# Shaping a minibinder to a Tindallia sporulation protein

A methionine juts from a helix of the target, the Stage 0 sporulation protein A homolog from Tindallia, beside a loop bearing a proline and a lysine. A 74-residue minibinder lays two helices across this spot and the neighbouring helical surface. All structures and rankings here come from computer prediction, not laboratory measurement.

Target sequence: MKILIAEDHHPSSYVLKKFLEIYGECTLVENGMDAVNSFLQSLKEGEGFDLICLDILMPKMDGLKTLQSIRKIQEKMKNENKKEPRIIMVTALEETDNIYKAFEEGCDAYLVKPYTKEKLEATLKKLDILPKEST

Starting binder: QSKKSEKLDKLLDQAQNIHQQFDRAFEAVEEREDDDDDGDDDRDEHEERIEELQDKFIDKAIEVADEMMKEEKR

Structure prediction before any mutation:
């Protein structure tokens, strides 16, 4: 499974990467422009990402605009044989307006920092995302 | 048919060029904020340029996706 993590705060991105390594190969980027670029490169290679984790507060391009852009690109690529990436917002923003906008733009889950490993794992399980190794 | 691959490769190169232009413009704004006292008009123009480059990059990315889909249709 291929995972994209977009987060400019290095301690936060490191923790998330450590939790997600048992699920798949993680690519880290620090802004929304690099997230969109990495998404395009993964589509050129033909696989794409299975999971994308986005913070909202990022320099250059924020996570809500990034989410919208990724979903627009995905819509151009839709057919029965393509998997849609699962997108989780992982962010310190907890205001109801931000959560509502994220779901309107097409995220699959919203996880507010700080979160526990158990909360992340429960979120992934609800999306049918299971670790590669159960041991 | 290398012409299909060539068109997609050119669009990807264009997206990368816009991304690099954005990165340079963004870095220039950050340097001025550290030192500075440039005046309001200059800052507004730089922020407009940054937003323009961001929008250009996203539009180009959508063009890339369109072209990828055309190549997969046969």

Each variant is made from the best design so far and compared with it. Changes are carried forward only when the variant ranks higher.

## The rims of the interface

What happens when F22A, D23W and D55Q are made together?

Prediction: The variant ranks lower than the start, and its placement on the target is uncertain. Originally, binder Phe22 lies against target Met33 and Lys60, while binder Asp23 and Asp55 form salt bridges with target Lys60 and Lys65. Removing a ring and two negative charges plausibly costs both packing and charge pairing, but no single change can be blamed.

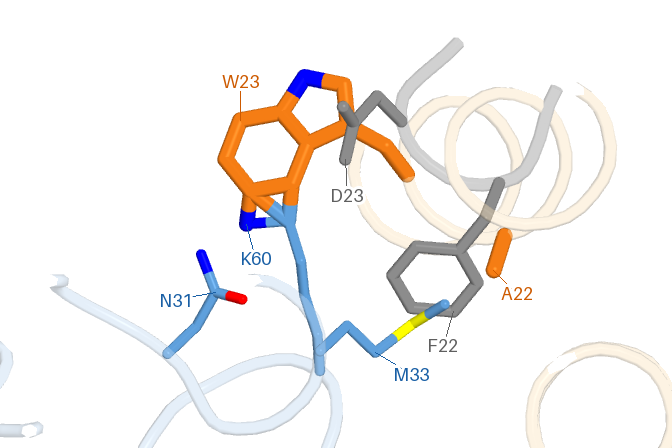
F22A and D23W, with old side chains in gray, new ones in orange, and target Asn31, Met33 and Lys60 in blue. The close-ups each come from a single predicted structure, whose polar contacts are dashed; the discussion ignores those that don't recur across predictions.

How does M69K fare, near the end of the binder's second helix?

Prediction: The ranking hardly moves. The methionine rests against target Met77 and Asn79, whereas lysine only grazes target Lys76, Met77 and Lys78. The original packing apparently contributes little.

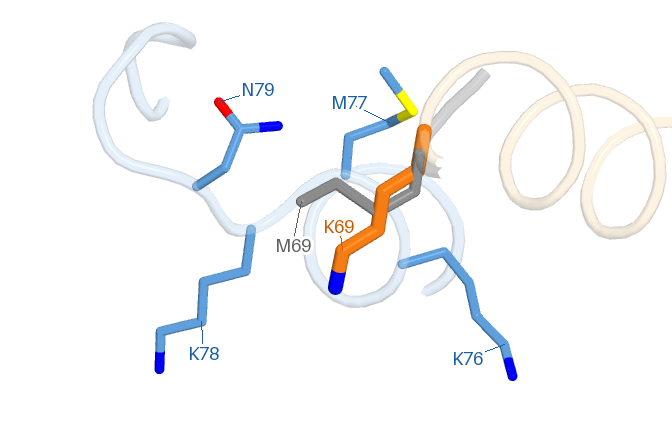
M69K beside target Lys76, Met77, Lys78 and Asn79.

What does F26W do in the first helix?

Prediction: It ranks higher and is kept. Phenylalanine meets only Lys60 of the target loop, while tryptophan also covers Pro59. Its broader ring probably suits the nonpolar surface of the proline and the lysine's carbon chain. Elsewhere, binder His19 gains contact with target Asn37, and binder Asp9 loses its salt bridge to target Lys44.

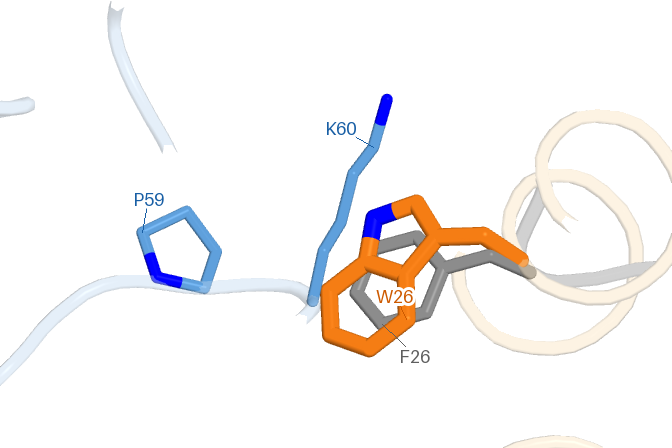
F26W with target Pro59 and Lys60.

What about L12F, earlier in the same helix?

Prediction: This variant also ranks higher, so Phe12 joins Trp26. Leucine touches target Lys44; phenylalanine reaches Leu40 and Gln41 as well, and the salt bridge from binder Asp9 returns. The larger, flat side chain may cover this stretch of target helix more fully.

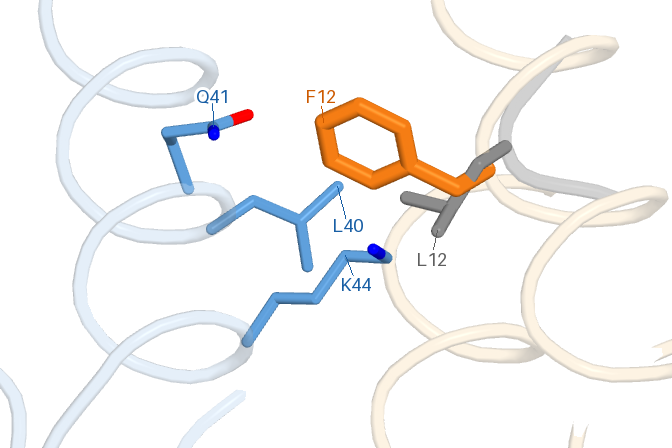
L12F with target Leu40, Gln41 and Lys44.

Does F22H, in the first helix, alter the ranking?

Prediction: It comes out about level. Histidine lies against target Met33 and Lys60 just as phenylalanine does, suggesting that a smaller, more polar ring can do the same job.

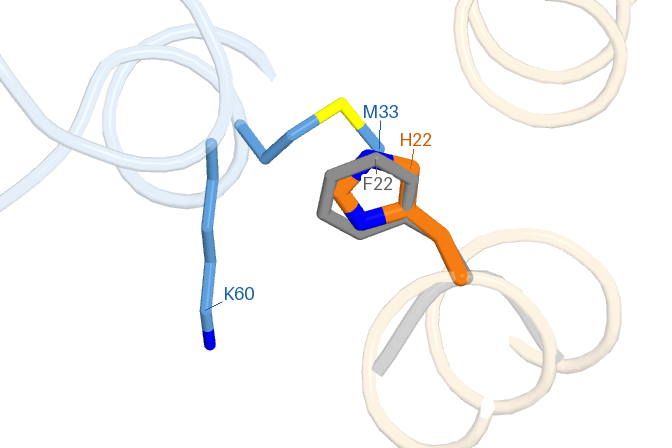
F22H next to target Met33 and Lys60.

What follows from E72V, at the tip of the second helix?

Prediction: The rank is essentially unchanged. Glutamate pairs with target Lys82, while valine finds no lasting partner, and binder Ala65 loses touch with target Ile73. Exposed salt bridges compete with water, which may explain why this one seems dispensable.

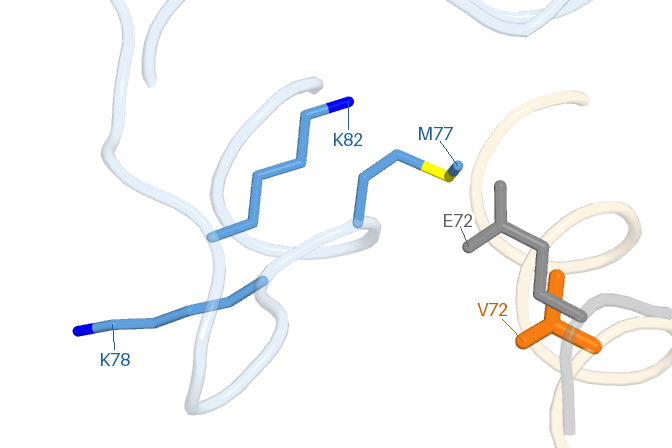
E72V near target Met77, Lys78 and Lys82.

How does M68L compare, a turn back along that helix?

Prediction: The two designs rank about equally. Both side chains sit against target Leu43, Lys44 and Met77, so this patch appears to accept either a flexible or a branched hydrophobic residue of similar size.

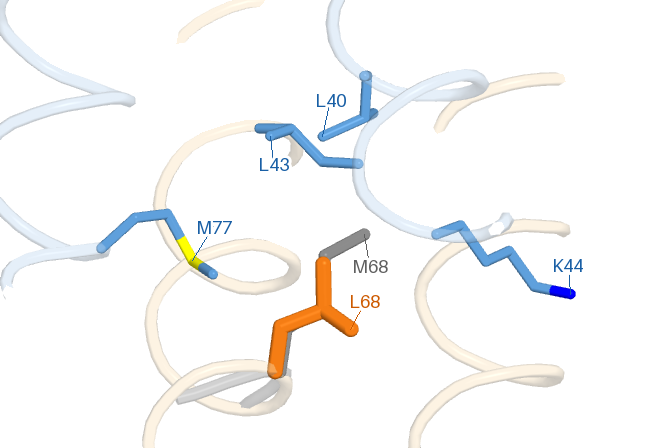
M68L among target Leu40, Leu43, Lys44 and Met77.

## The central helical face and its surroundings

What is the combined effect of F57Q, E72G and K73E in the second helix?

Prediction: The variant ranks far lower, with no reliable bound arrangement. Beforehand, binder Phe57 nestles against target Met33, Val36 and Asn37, binder Glu72 pairs with target Lys82, and binder Lys73 has no regular partner. Since E72V gives up the same salt bridge harmlessly, losing the ring is the likeliest cause, though this variant cannot isolate it.

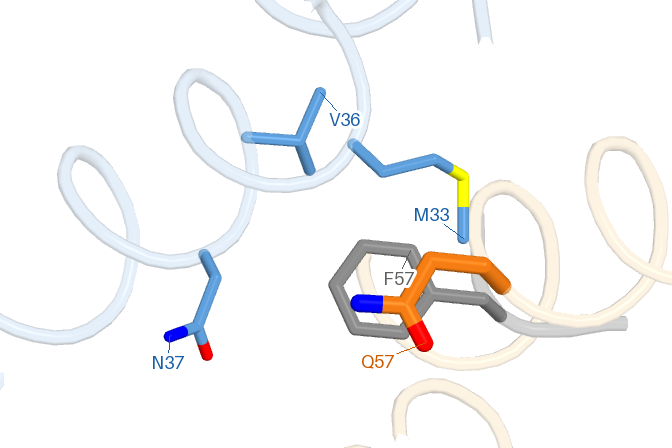
F57Q facing target Met33, Val36 and Asn37.

What does F57S do on its own?

Prediction: It too ranks far lower. Serine merely brushes target Met33 and no longer reaches Val36 or Asn37. Binder His19 gains packing with target Asp34, while binder Phe12 leaves target Gln41. Both variants with a polar residue at position 57 fare badly, which suggests that this patch needs a large hydrophobic cover.

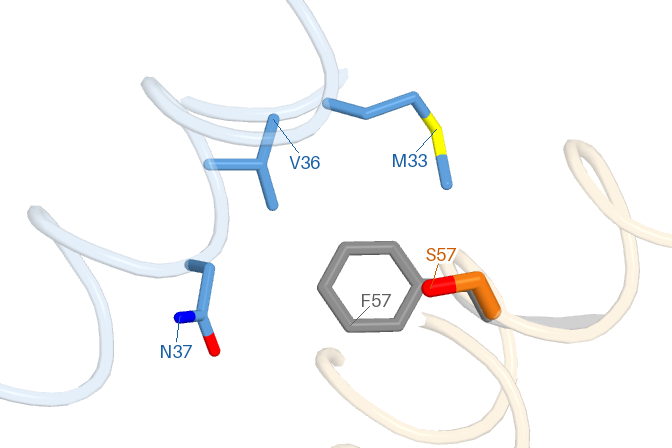
F57S facing target Met33, Val36 and Asn37.

Where does H19Q, in the first helix, place the design?

Prediction: It ranks lower. Histidine touches target Met33 and Asn37 and hydrogen-bonds to Asp34. Glutamine keeps the Met33 contact and bonds to both Asp34 and Asn37, but binder Phe12, Gln16 and Ala61 lose their respective contacts with target Gln41, Asn37 and Leu40. The rigid ring may seat the helix better; an added hydrogen bond is no guarantee of a higher rank.

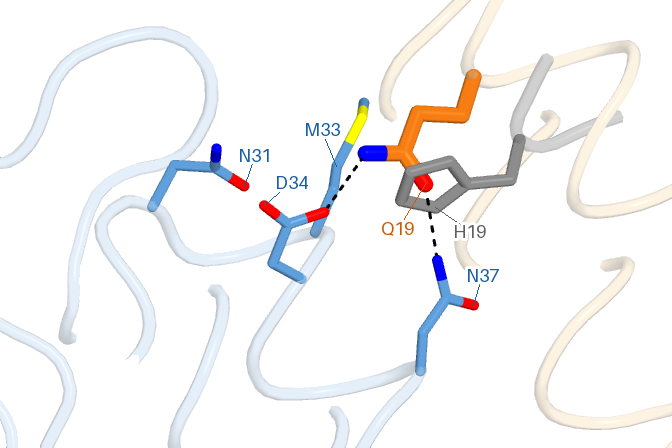
H19Q with target Asn31, Met33, Asp34 and Asn37.

What comes of A15K and I62Y, one in each helix?

Prediction: The pair ranks higher, and both are carried forward. Binder Ala15 scarcely reaches target Leu40, whereas lysine lies along it and hydrogen-bonds to target Asn37. Tyrosine retains the isoleucine's contacts with target Lys72, Ile73 and Lys76 and adds Ser69. Nearby, binder His19 shifts its hydrogen bond from target Asp34 to Asn37, and binder Gln16 loses its bond to Asn37. Both larger side chains plausibly fill spare room, but their contributions cannot be separated.

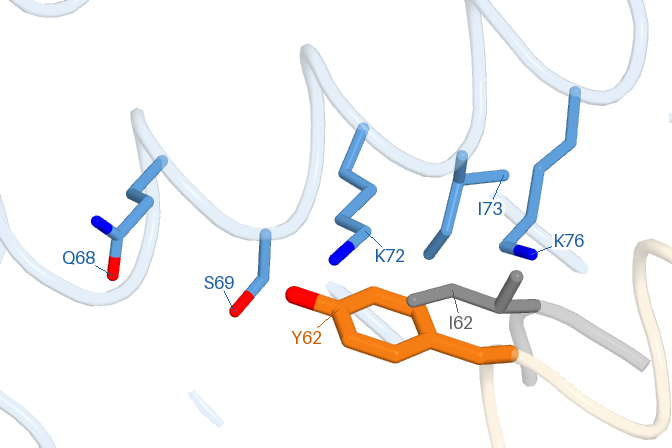
I62Y alongside target Gln68, Ser69, Lys72, Ile73 and Lys76.

How do M69D, E72F and K73I fare at the end of the second helix?

Prediction: Together they leave the ranking much as it is. Aspartate keeps the methionine's contact with target Met77, adds Lys76 and bonds to the Lys78 backbone. Phenylalanine trades a salt bridge for packing against target Met77, Asn79 and Lys82. Binder position 73 stays unengaged, and binder Ala65 loses target Met77. Extra contacts at this edge seem to bring no net benefit.

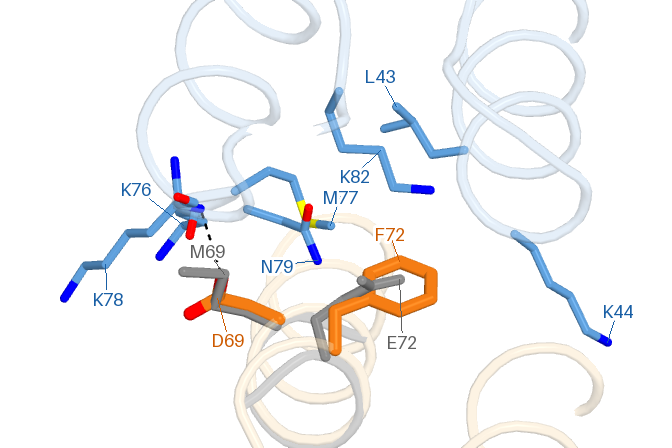
E72F and M69D with target Leu43, Lys44, Lys76, Met77, Lys78, Asn79 and Lys82.

What happens with A61Y, within the second helix?

Prediction: This one ranks far lower, and the binder cannot be placed with confidence. Alanine sits just within reach of target Val36, Leu40 and Ile73. That gap is probably too tight for tyrosine, whose ring would wedge the proteins apart. Light contact need not mean spare room.

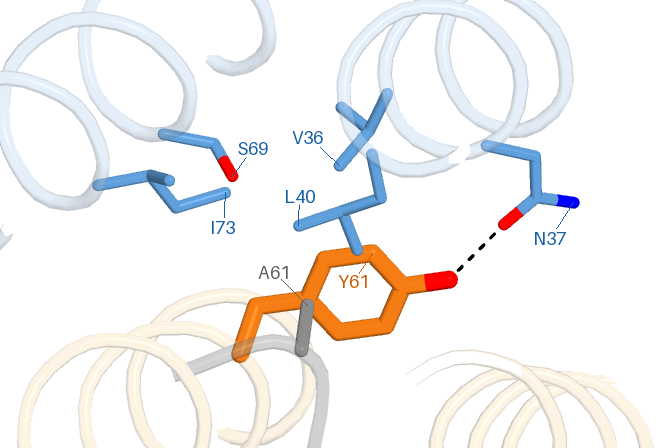
A61Y amid target Val36, Asn37, Leu40, Ser69 and Ile73.

## The patch around target Met61 and the periphery

How does I58Y, a turn earlier, compare?

Prediction: Tyrosine ranks lower. Isoleucine fits against target Met61 and Lys65, but tyrosine meets Ser69 instead. Binder Asp9, Phe12 and Trp26 also lose their respective contacts with target Lys44, Leu40 and Pro59. Such scattered losses suggest that the bulky ring shifts the whole binder.

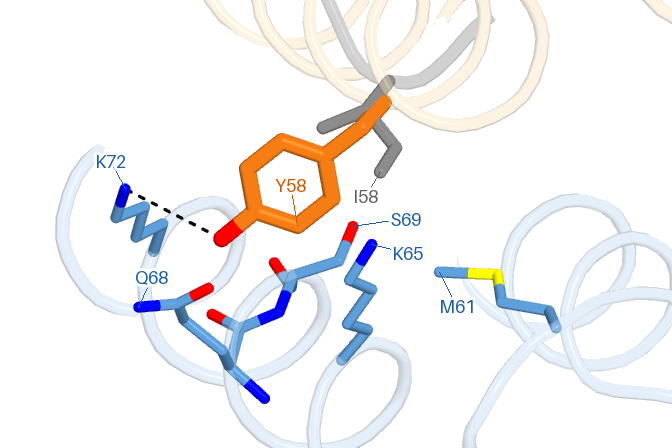
I58Y with target Met61, Lys65, Gln68, Ser69 and Lys72.

What do Q54L, D59N and K70Y do together in the second helix?

Prediction: The variant ranks higher, and all three are kept. Glutamine touches target Met61 and Lys65, with hydrogen bonds to Lys65 and the Lys60 backbone. Leucine gives up those bonds and settles among target Met33, Met61 and Lys65. Binder positions 59 and 70 make no persistent contact before or after. A hydrophobic fit between the methionines is therefore the likely explanation, although Q54L is not tested alone.

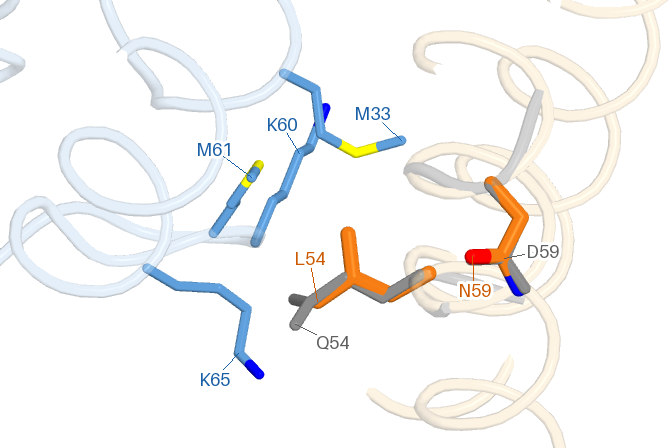
Q54L and D59N with target Met33, Lys60, Met61 and Lys65.

What is the effect of D38A, in the binder's loop, combined with M69K?

Prediction: The ranking holds about steady. Binder position 38 has no lasting target contact in either form. Lysine exchanges the methionine's contacts with target Met77 and Asn79 for contact with Glu80 and a bond to the Lys76 backbone, again suggesting that binder position 69 is permissive.

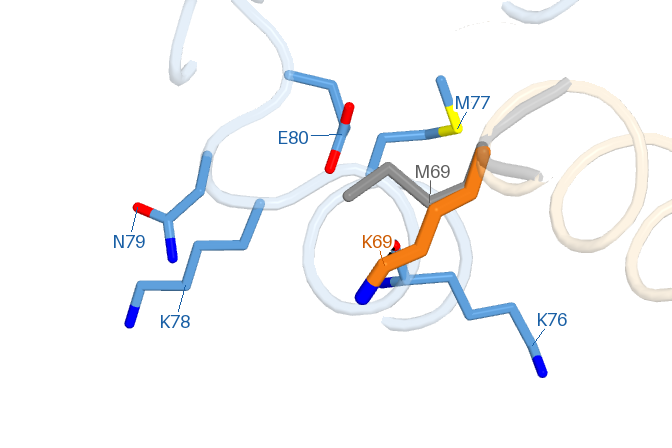
M69K beside target Lys76, Met77, Lys78, Asn79 and Glu80.

## The interface as a whole

The best design overall carries L12F, A15K, F26W, Q54L, D59N, I62Y and K70Y. It ranks far higher than the start, and its interface is predicted with confidence.

Final binder: QSKKSEKLDKLFDQKQNIHQQFDRAWEAVEEREDDDDDGDDDRDEHEERIEELLDKFINKAYEVADEMMYEEKR

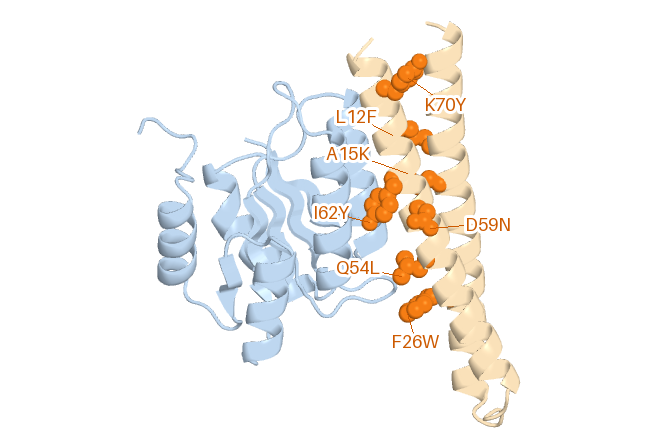
The final complex, with the target in pale blue, the binder in pale orange and side chains that differ from the start as orange spheres.

The predictions favor a closely fitted hydrophobic centre: binder Phe57 over target Met33 and Val36, isoleucine at 58 against target Met61, and a small alanine at 61. Binder His19, beside target Met33 and Asn37, is preferred to glutamine.

Around this centre, they favor large aromatic side chains, with binder Trp26 on the target's Pro59 and Lys60 loop and binder Phe12 by target Lys44. Binder Lys15, Tyr62 and Leu54 also appear useful, though each is supported only in combination with other changes. Binder position 22 accepts phenylalanine or histidine, 68 accepts methionine or leucine, and 69, 72 and 73 tolerate varied chemistry.

The predictions argue against a polar residue at binder position 57, tyrosine's bulk at 58 or 61, and replacing Phe22 together with the aspartates that pair with target Lys60 and Lys65.